# Nanobody design against a Cardiobacterium tetraphosphatase

A phenylalanine on a surface loop is the landmark of this site on bis(5'-nucleosyl)-tetraphosphatase (symmetrical) from Cardiobacterium. Beyond it lie a polar stretch of loop and a short helix bearing leucines. The binder is a nanobody, numbered sequentially along its chain, as is the target. All structures and binding outcomes here are computed, not measured.

Target sequence: MAILAIGDVHGHYEALLRLLDKAGYGDGDELWFVGDLVNRGPDSAGVLRFVHGLARKRVVLGNHDFSILVQAQRFPGNKLQASTLEVLQADDGEELIDGLRKFPLLYADTRLQTVMSHAGLFPQWSLEQGQAASAAVSAQLRGSGYRDFLREIFGNLPNQWSSELRGMDYWRFAVNAFCRMRYLNEDGSLNLEAKDKPKKTKGLQPWFSVAQTCGWRQLFGHWASLGLRTEGNIVCLDGGYAWGGQLAAYDVENRRLAATLSAK

Starting nanobody: QVQLQESGGGLVQAGGSLRLSCAASGSISKIAATGWYRQAPGKEREFVAGILRNGRTDYADSVKGRFTISRDNDTVYLQMNSLKPEDTAVYYCAALEPNYSNDGYVTEYWGQGTQVTVSS

Structure prediction before any mutation:
């Protein structure tokens, strides 16, 4: 039985199925998803139905998954994603959204000494601090106040970590770290504006280039311009399929790509 | 092509009511949502209320409890009660069509707008 970790799917349900066939996925295998299941591709509802129907899965939320959760609460004045309307119009749309909001921001596998998050585990956090932050956000997403939480969660600040962060400040920092992180400023705070690959971004540090408090292998996505990459214990699975790159299935136990699918 | 015709605007005293209508015509089979937006002078356009094809509704916080959006056939209504001077704006109807070629953003079709003026 294999464990296959899947890069950012972005609503490309047909491509996901072809990737899994190419990887030899079958009954008894387990799928891990680094998040960004939805948006940009034409069948976010299909991806969600497939993921919700899996018996053996681990899923973490990405920034686009959060975006559809937020947009489902109210329509913004612009930049509404087509997949928000497609999911909400489906007969099972509310169930798909309810299932999506219940996924965590971090998964930790002790046997494999591996953590998975959409953007990465914030370098200053121990595993225990990351698990606590993910649990705190999940409690909000699973609680009766989740609509108010989603209405207020978006924002770029605070971007500097402090053990004194509380409430919305703590939750917003955690969501930004788990879902949007790429670069850190020199003082270790989040830089949420720079999105280019490292060789084009002077004066900023890729989050994985600084000392990591947690020493476990990290599987993540989010950073399409970084691309499919392994650097020590850091494994980026976002090949940028939604932008003409690749969709990847990674064999977690054997530490190698099992399959890729080019968007062509 | 989708065409939207708003009606029902006008002048009303604070505390009064108006009912806006947005009649849609043309290639409307792909429209997934219809909404009302408003723009006061010197301000950016803001969301007021929306209704999905499946009947789900949503409202801006500033109008909840006072405004009700509804649909009858191809016409979407906005019932505006307990109007305040702050509600004075041009109200636009918009129809939203999913469009995966537009970077994943919806295609927006807009009406011409109808003026609502609430005097104190």
């Amino acid at each position: 039985m294999a464990i296959l970790a899947i890069g950012d799917v972005h609503g490309h349900y047909e491509a996901l199925l072809r990737l899994l066939d190419k990887a030899g996925y079958g009954d008894g295998d387990e799928l891990w998803f680094v998040g960004d299941l939805v948006n940009r591709g034409p069948d976010s509802a299909g991806v969600l139905r497939f993921v919700h129907g899996l018996a053996r899965k681990r899923v973490v939320l990405g920034n686009h998954d959060f975006s559809i959760l937020v947009q489902a609460q109210r329509f913004p004045g612009n930049k509404l994603q087509a997949s928000t309307l497609e999911v909400l119009q489906a007969d099972d749309g509310e169930e798909l959204i309810d299932g999506l909001r219940k996924f965590p921001l971090l998964y930790a596998d002790t046997r494999l000494q591996t953590v998975m998050s959409h953007a990465g585990l914030f370098p200053q956090w121990s595993l225990e601090q990351g698990q606590a932050a993910s649990a705190a956000v999940s409690a909000q997403l699973r609680g009766s106040g989740y609509r108010d939480f989603l209405r207020e969660i978006f924002g770029n600040l605070p971007n500097q970590w402090s053990s004194e962060l509380r409430g919305m400040d703590y939750w917003r920092f955690a969501v930004n770290a788990f879902c949007r992180m790429r670069y850190l400023n020199e003082d270790g705070s989040l830089n949420l504006e720079a999105k280019d690959k490292p060789k084009k971004t002077k004066g900023l540090q890729p989050w994985f280039s600084v000392a990591q408090t947690c020493g476990w292998r990290q599987l993540f996505g989010h950073w399409a311009s970084l691309g499919l990459r392994t650097e020590g214990n850091i494994v980026c699975l976002d090949g940028g399929y939604a932008w003409g790159g690749q969709l990847a299935a990674y064999d977690v136990e054997n530490r190698r790509l099992a399959a890729t699918l080019s968007a062509k | 092509q989708v065409q939207l015709q708003e009606s029902g605007g006008g002048l009303v005293q604070a505390g009064g009511s108006l009912r806006l209508s947005c009649a849609a015509s043309g290639s409307i089979s792909k429209i997934a949502a219809t909404g009302w937006y408003r723009q006061a002078p010197g301000k950016e356009r803001e969301f007021v209320a929306g209704i999905l094809r499946n009947g789900r509704t949503d409202y801006a916080d500033s109008v909840k409890g006072r405004f009700t959006i509804s649909r009858d056939n191809d016409t979407v209504y906005l019932q505006m009660n307990s109007l305040k001077p702050e509600d004075t704006a041009v109200y636009y109807c918009a129809a939203l069509e999913p469009n995966y070629s537009n970077d994943g953003y919806v295609t927006e079709y807009w009406g011409q707008g109808t003026q609502v003026t609430v005097s104190s």

Initially, CDR2 and framework F47 meet that phenylalanine, target F75. CDR1 rests on target L85, while CDR3 forms backbone hydrogen bonds with target L80 and A82. Each candidate is built on the running best and compared with it. Replacements are always in the binder, and the residues they contact are the target's.

## The F75 loop and the P42 patch

Flag on L52I + Y100H: the prediction is a possible no-op for affinity. In CDR2, isoleucine keeps leucine's contacts with target F75 and L88 and adds Q89. In CDR3, histidine holds P42 and trades G41, A82 and S83 for E86, so a smaller ring may be tolerable. The starting design stays.

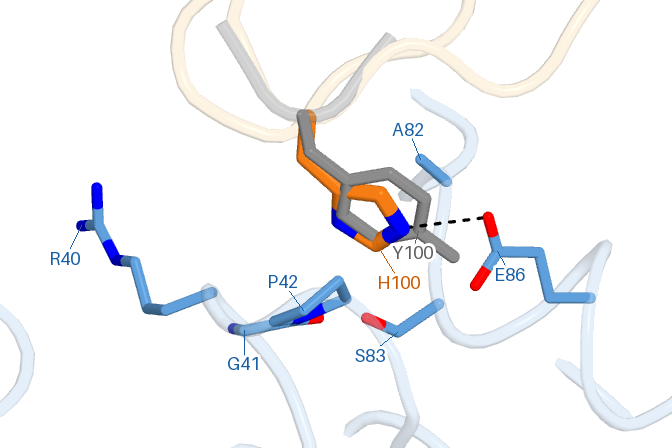
Y100H near target P42, A82, S83 and E86, with the old side chain gray, the new one orange and target residues blue. Here and below, any dashes link polar atoms that lie close in one sampled model; the text follows the consensus of the predictions, so the two can differ.

Honestly, the D58S + G104Y mutant looks like a step backward in predicted binding, and is dropped. CDR2's D58 packs against target F75 and hydrogen-bonds to its backbone, whereas serine only grazes it. In CDR3, tyrosine keeps the backbone bond to A82 and reaches R40. Reduced packing or added bulk could be responsible.

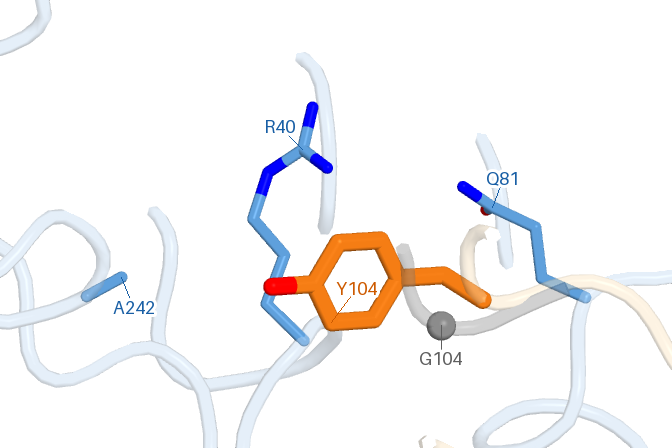
G104Y beside target R40 and Q81.

On this prediction, L52Y + Y100F would make binding stronger. Y52 retains target F75 and L88 and extends to P76, L85 and Q89, plausibly because a broad ring can bridge the nonpolar surfaces of loop and helix. F100 keeps P42, A82 and S83, exchanging G41 for E86. Neither replacement is isolated, and together they become the running best.

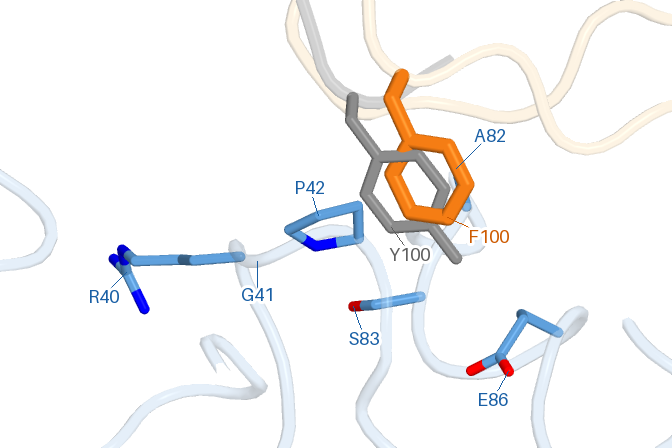
Y100F among target G41, P42, A82, S83 and E86.

E97W + G104M in CDR3, compared with the running best, produces equivalent modelled binding. Tryptophan, like glutamate, only brushes target L85. Methionine adds contact with R40 and preserves the A82 backbone bond. The extra bulk brings no evident benefit and is not kept.

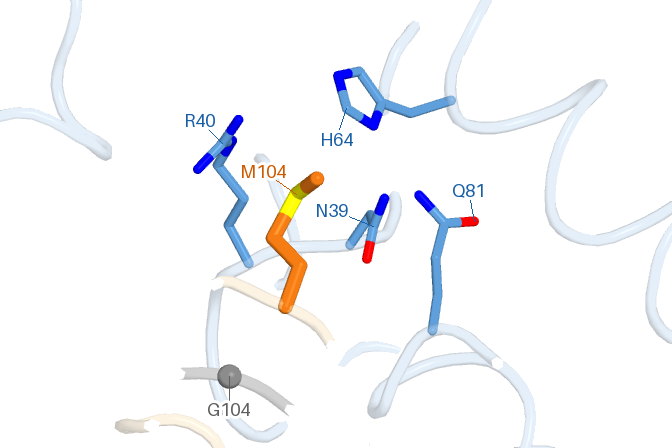
G104M near target N39, R40, H64 and Q81.

R53Y + F100L is a large loss for predicted binding, and is discarded. Position 53 in CDR2 hardly meets target Q89 with either side chain. L100 gives up the ring's packing on P42, S83 and E86 and merely skims A82, while Y52 loses P76. Leucine's poor reach is the likelier cause, though R53Y may contribute.

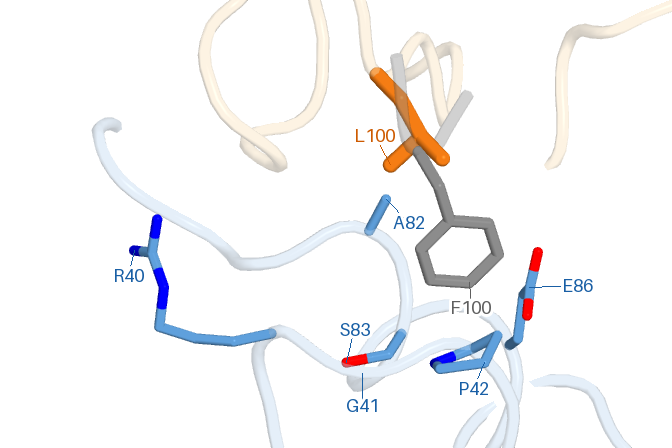
F100L facing target P42, A82, S83 and E86.

## Around L85 and F75

Should A32G + D58T + E97I be adopted, the target is expected to be held more tightly. In CDR1, glycine largely surrenders alanine's contacts with target L85 and Q89. T58 stays against F75 without the hydrogen bond, and I97 remains marginal to L85. These contacts do not explain the gain, although shedding acidic side chains near nonpolar surface might help. All three enter the running best.

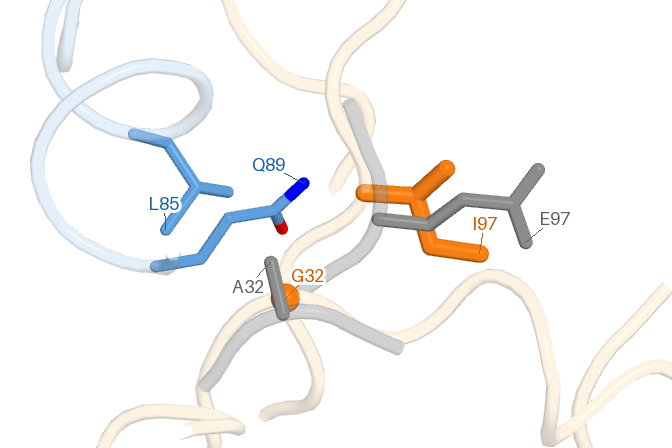
A32G + E97I beside target L85 and Q89.

Flag on T58D + G104A: possibly no change in computed affinity. Aspartate lies against target F75 as threonine does, and alanine keeps glycine's backbone bond to A82. This suggests that removing the charge at 58 was not the main source of the preceding gain. Neither replacement is retained.

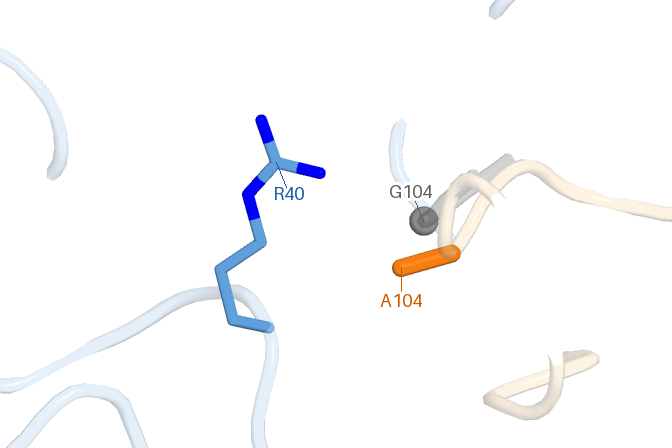
G104A near target R40.

## The stretch from G77 to A82

Honestly, Y105R + E108K in CDR3 looks like a major step backward in predicted binding. In the running best, Y105 lies against target K79 and Q81, with E108 at the fringe of G77, N78 and K79. The candidate cannot be placed reliably, so its contacts are unknown. Added positive charge near K79 may be repulsive. The pair is set aside.

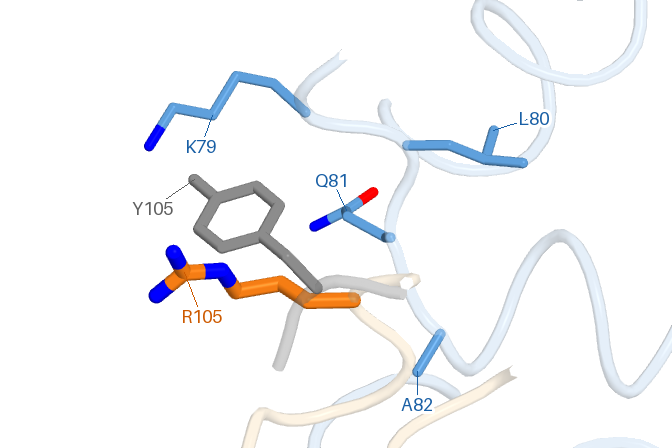
Y105R, with the variant laid onto the earlier design's pose, near target K79, L80, Q81 and A82.

On this prediction, I51V + F100M would leave binding no different. Position 51 in CDR2 stays peripheral to target F75. Methionine loses G41 and P42 but keeps A82, S83 and E86, so a long, flexible chain can apparently substitute for the ring. The running best stands.

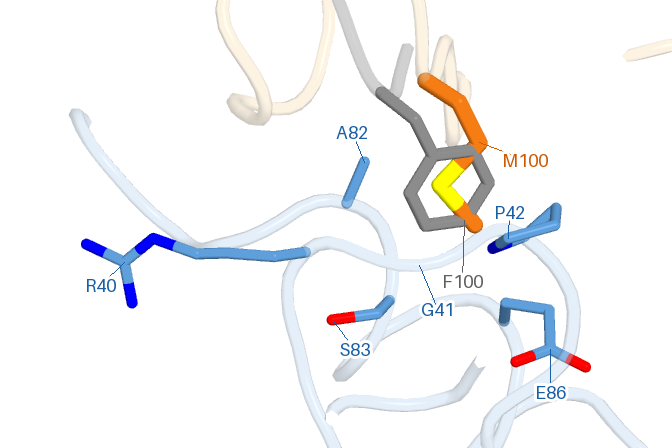
F100M alongside target P42, A82, S83 and E86.

G50S + V106N, set against the running best, produces looser modelled binding and is not adopted. Serine in CDR2 loses glycine's faint contact with target F75. In CDR3, valine packs on L80 and L85 and pairs backbone to backbone with L80. Asparagine still hydrogen-bonds to L80 and touches A82 and L85, but loses the backbone pairing and L80 packing. A polar group probably suits this leucine-lined spot poorly.

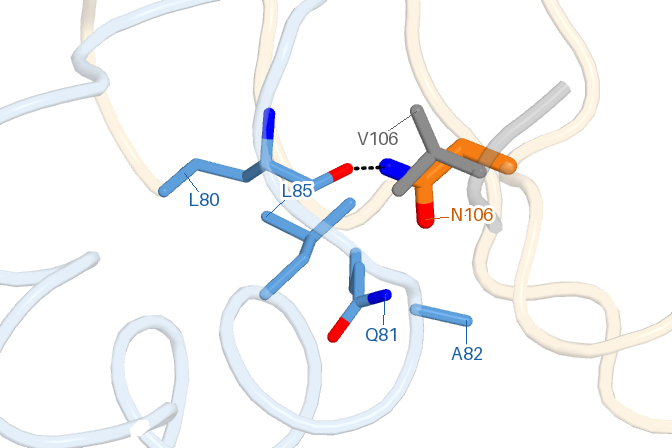
V106N among target L80, Q81, A82 and L85.

V106Y + E108N is a heavy loss for predicted binding. Tyrosine still touches target L80 but shifts toward P76 and G77, hydrogen-bonding to the G77 backbone and giving up both L85 and the L80 backbone bond. N108 has no lasting contact. The ring may be too large to preserve valine's pairing, and the pair is dropped.

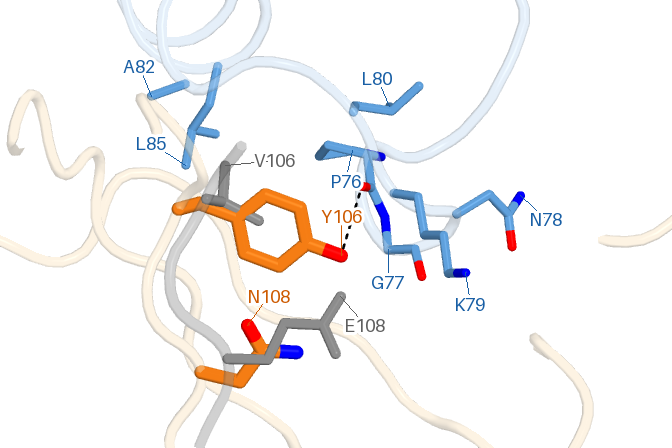
V106Y + E108N near target P76, G77, N78, L80 and L85.

## The helix from A82 to Q89 and its flanks

Should N54F + P98S be adopted, the model expects the target to be held more weakly. CDR2's N54 hydrogen-bonds to the backbone of target L88 and A90 at the helix end. Phenylalanine rests on Q89, A90 and D91 but cannot supply those bonds. In CDR3, serine trades proline's L85 packing for a hydrogen bond to the A82 backbone. Either sacrifice could matter, and neither replacement stays.

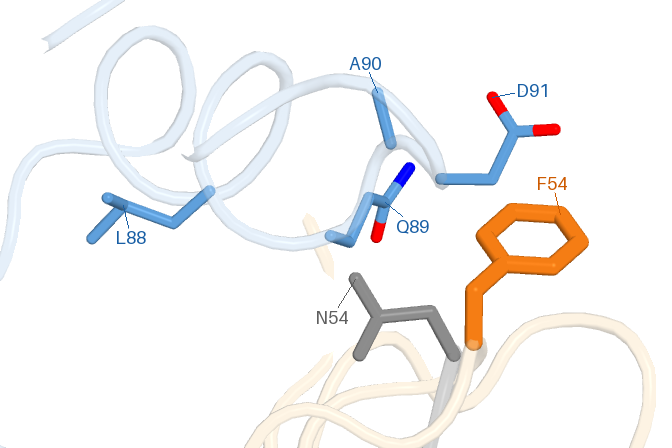
N54F beside target L88, Q89, A90 and D91.

Flag on Y52E + N54I + Y105W: a possible large affinity loss, by prediction. No dependable pose emerges, so the explanation rests on the old contacts. Glutamate would bring charge to target F75, L85 and L88, isoleucine lacks asparagine's hydrogen-bonding amide, and tryptophan enlarges the ring beside K79 and Q81. Their effects cannot be separated, and none is kept.

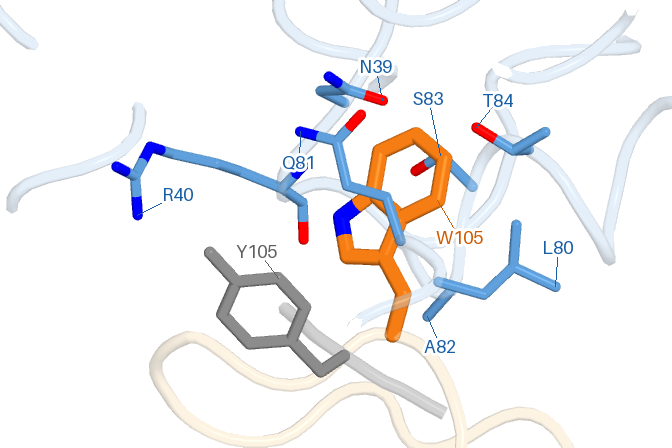
Y105W, with the variant laid onto the earlier design's pose, near target R40, L80, Q81 and A82.

Honestly, T58I + P98L looks like an improvement in predicted binding. Isoleucine shifts position 58's contact from target F75 to R74, and nearby binder R56 engages A72. Leucine widens proline's L85 contact to include A82 and E86. Fuller nonpolar coverage of the helix is a plausible reason, though either replacement may contribute. Both join the running best.

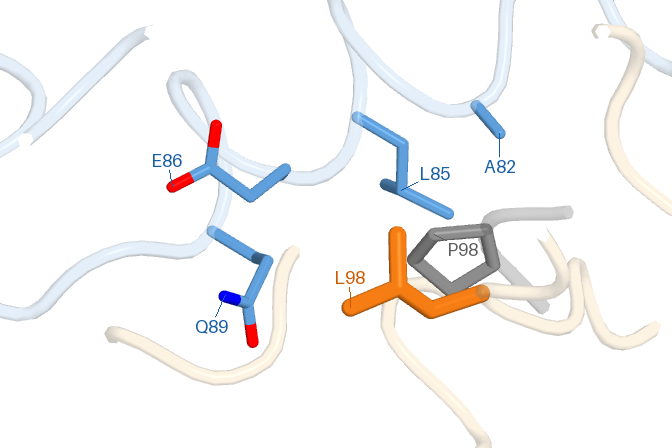
P98L against target A82, L85, E86 and Q89.

On this prediction, F100V + E108L would make binding weaker. Valine makes no sustained contact where phenylalanine covers target P42, A82, S83 and E86. L108 keeps N78 and adds G77, which apparently does not compensate. As with leucine at 100, insufficient reach is a reasonable inference. The running best is unchanged.

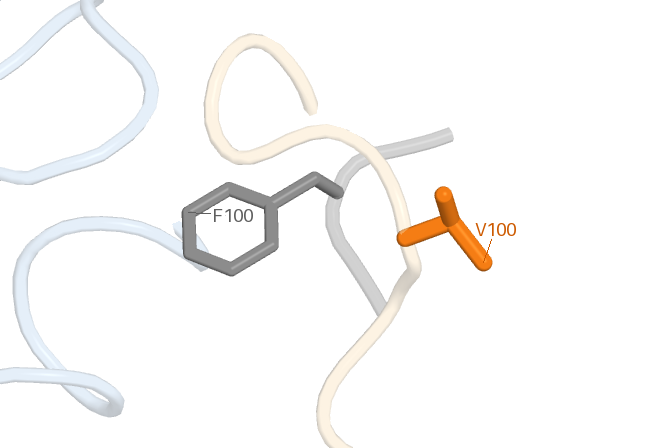
F100V, with the old binder laid onto the new pose and no target residue close enough to be drawn.

F100Y + Y105F, compared with the running best, produces equivalent computed binding and is not taken up. Y100 keeps target P42, A82 and S83 but loses E86, while F105 preserves the K79 and Q81 contacts. The hydroxyl seems unimportant at either position, which hints that L52Y drove the gain it shared with Y100F.

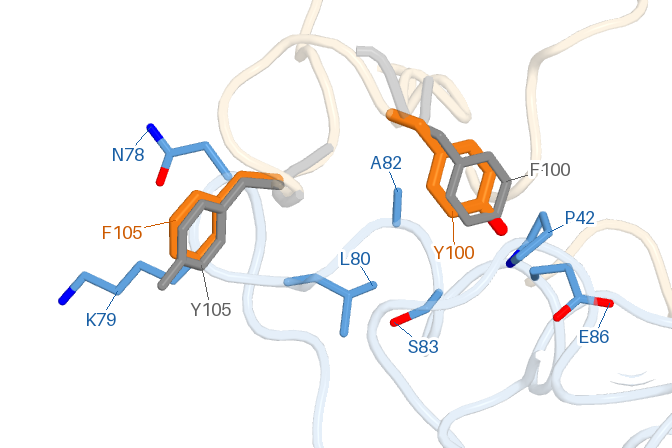
F100Y + Y105F near target P42, K79, A82, S83 and E86.

## What the site asks of a binder

The best design overall carries A32G + L52Y + D58I + E97I + P98L + Y100F and is predicted to bind far better than the start.

Final nanobody: QVQLQESGGGLVQAGGSLRLSCAASGSISKIGATGWYRQAPGKEREFVAGIYRNGRTIYADSVKGRFTISRDNDTVYLQMNSLKPEDTAVYYCAALILNFSNDGYVTEYWGQGTQVTVSS

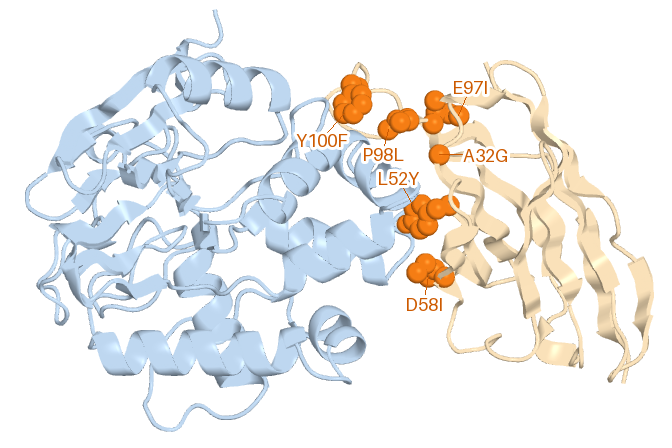
The whole final complex, with the target pale blue, the binder pale orange and side chains that differ from the start as orange spheres.

The predictions favor nonpolar coverage of target F75, L85 and L88, framed by hydrogen bonds to the target's backbone. Most evidence comes from combined replacements, so individual preferences are inferred.

In CDR2, they favor tyrosine at 52 to span loop and helix, asparagine at 54 to bond with target L88 and A90, and isoleucine at 58 against R74. In CDR3, they favor leucine at 98 on the helix, a ring or methionine at 100, and phenylalanine or tyrosine at 105 against target K79 and Q81. Compact, nonpolar valine suits 106, with the backbones of 104 and 106 paired to target A82 and L80.

They argue against leucine or valine at 100, polar or bulky residues at 106, loss of the amide at 54, acid at 52 and added positive charge near target K79. Enlarging 104 offers no predicted gain, and E108 is safest left alone, since every candidate replacing it is predicted to bind more weakly.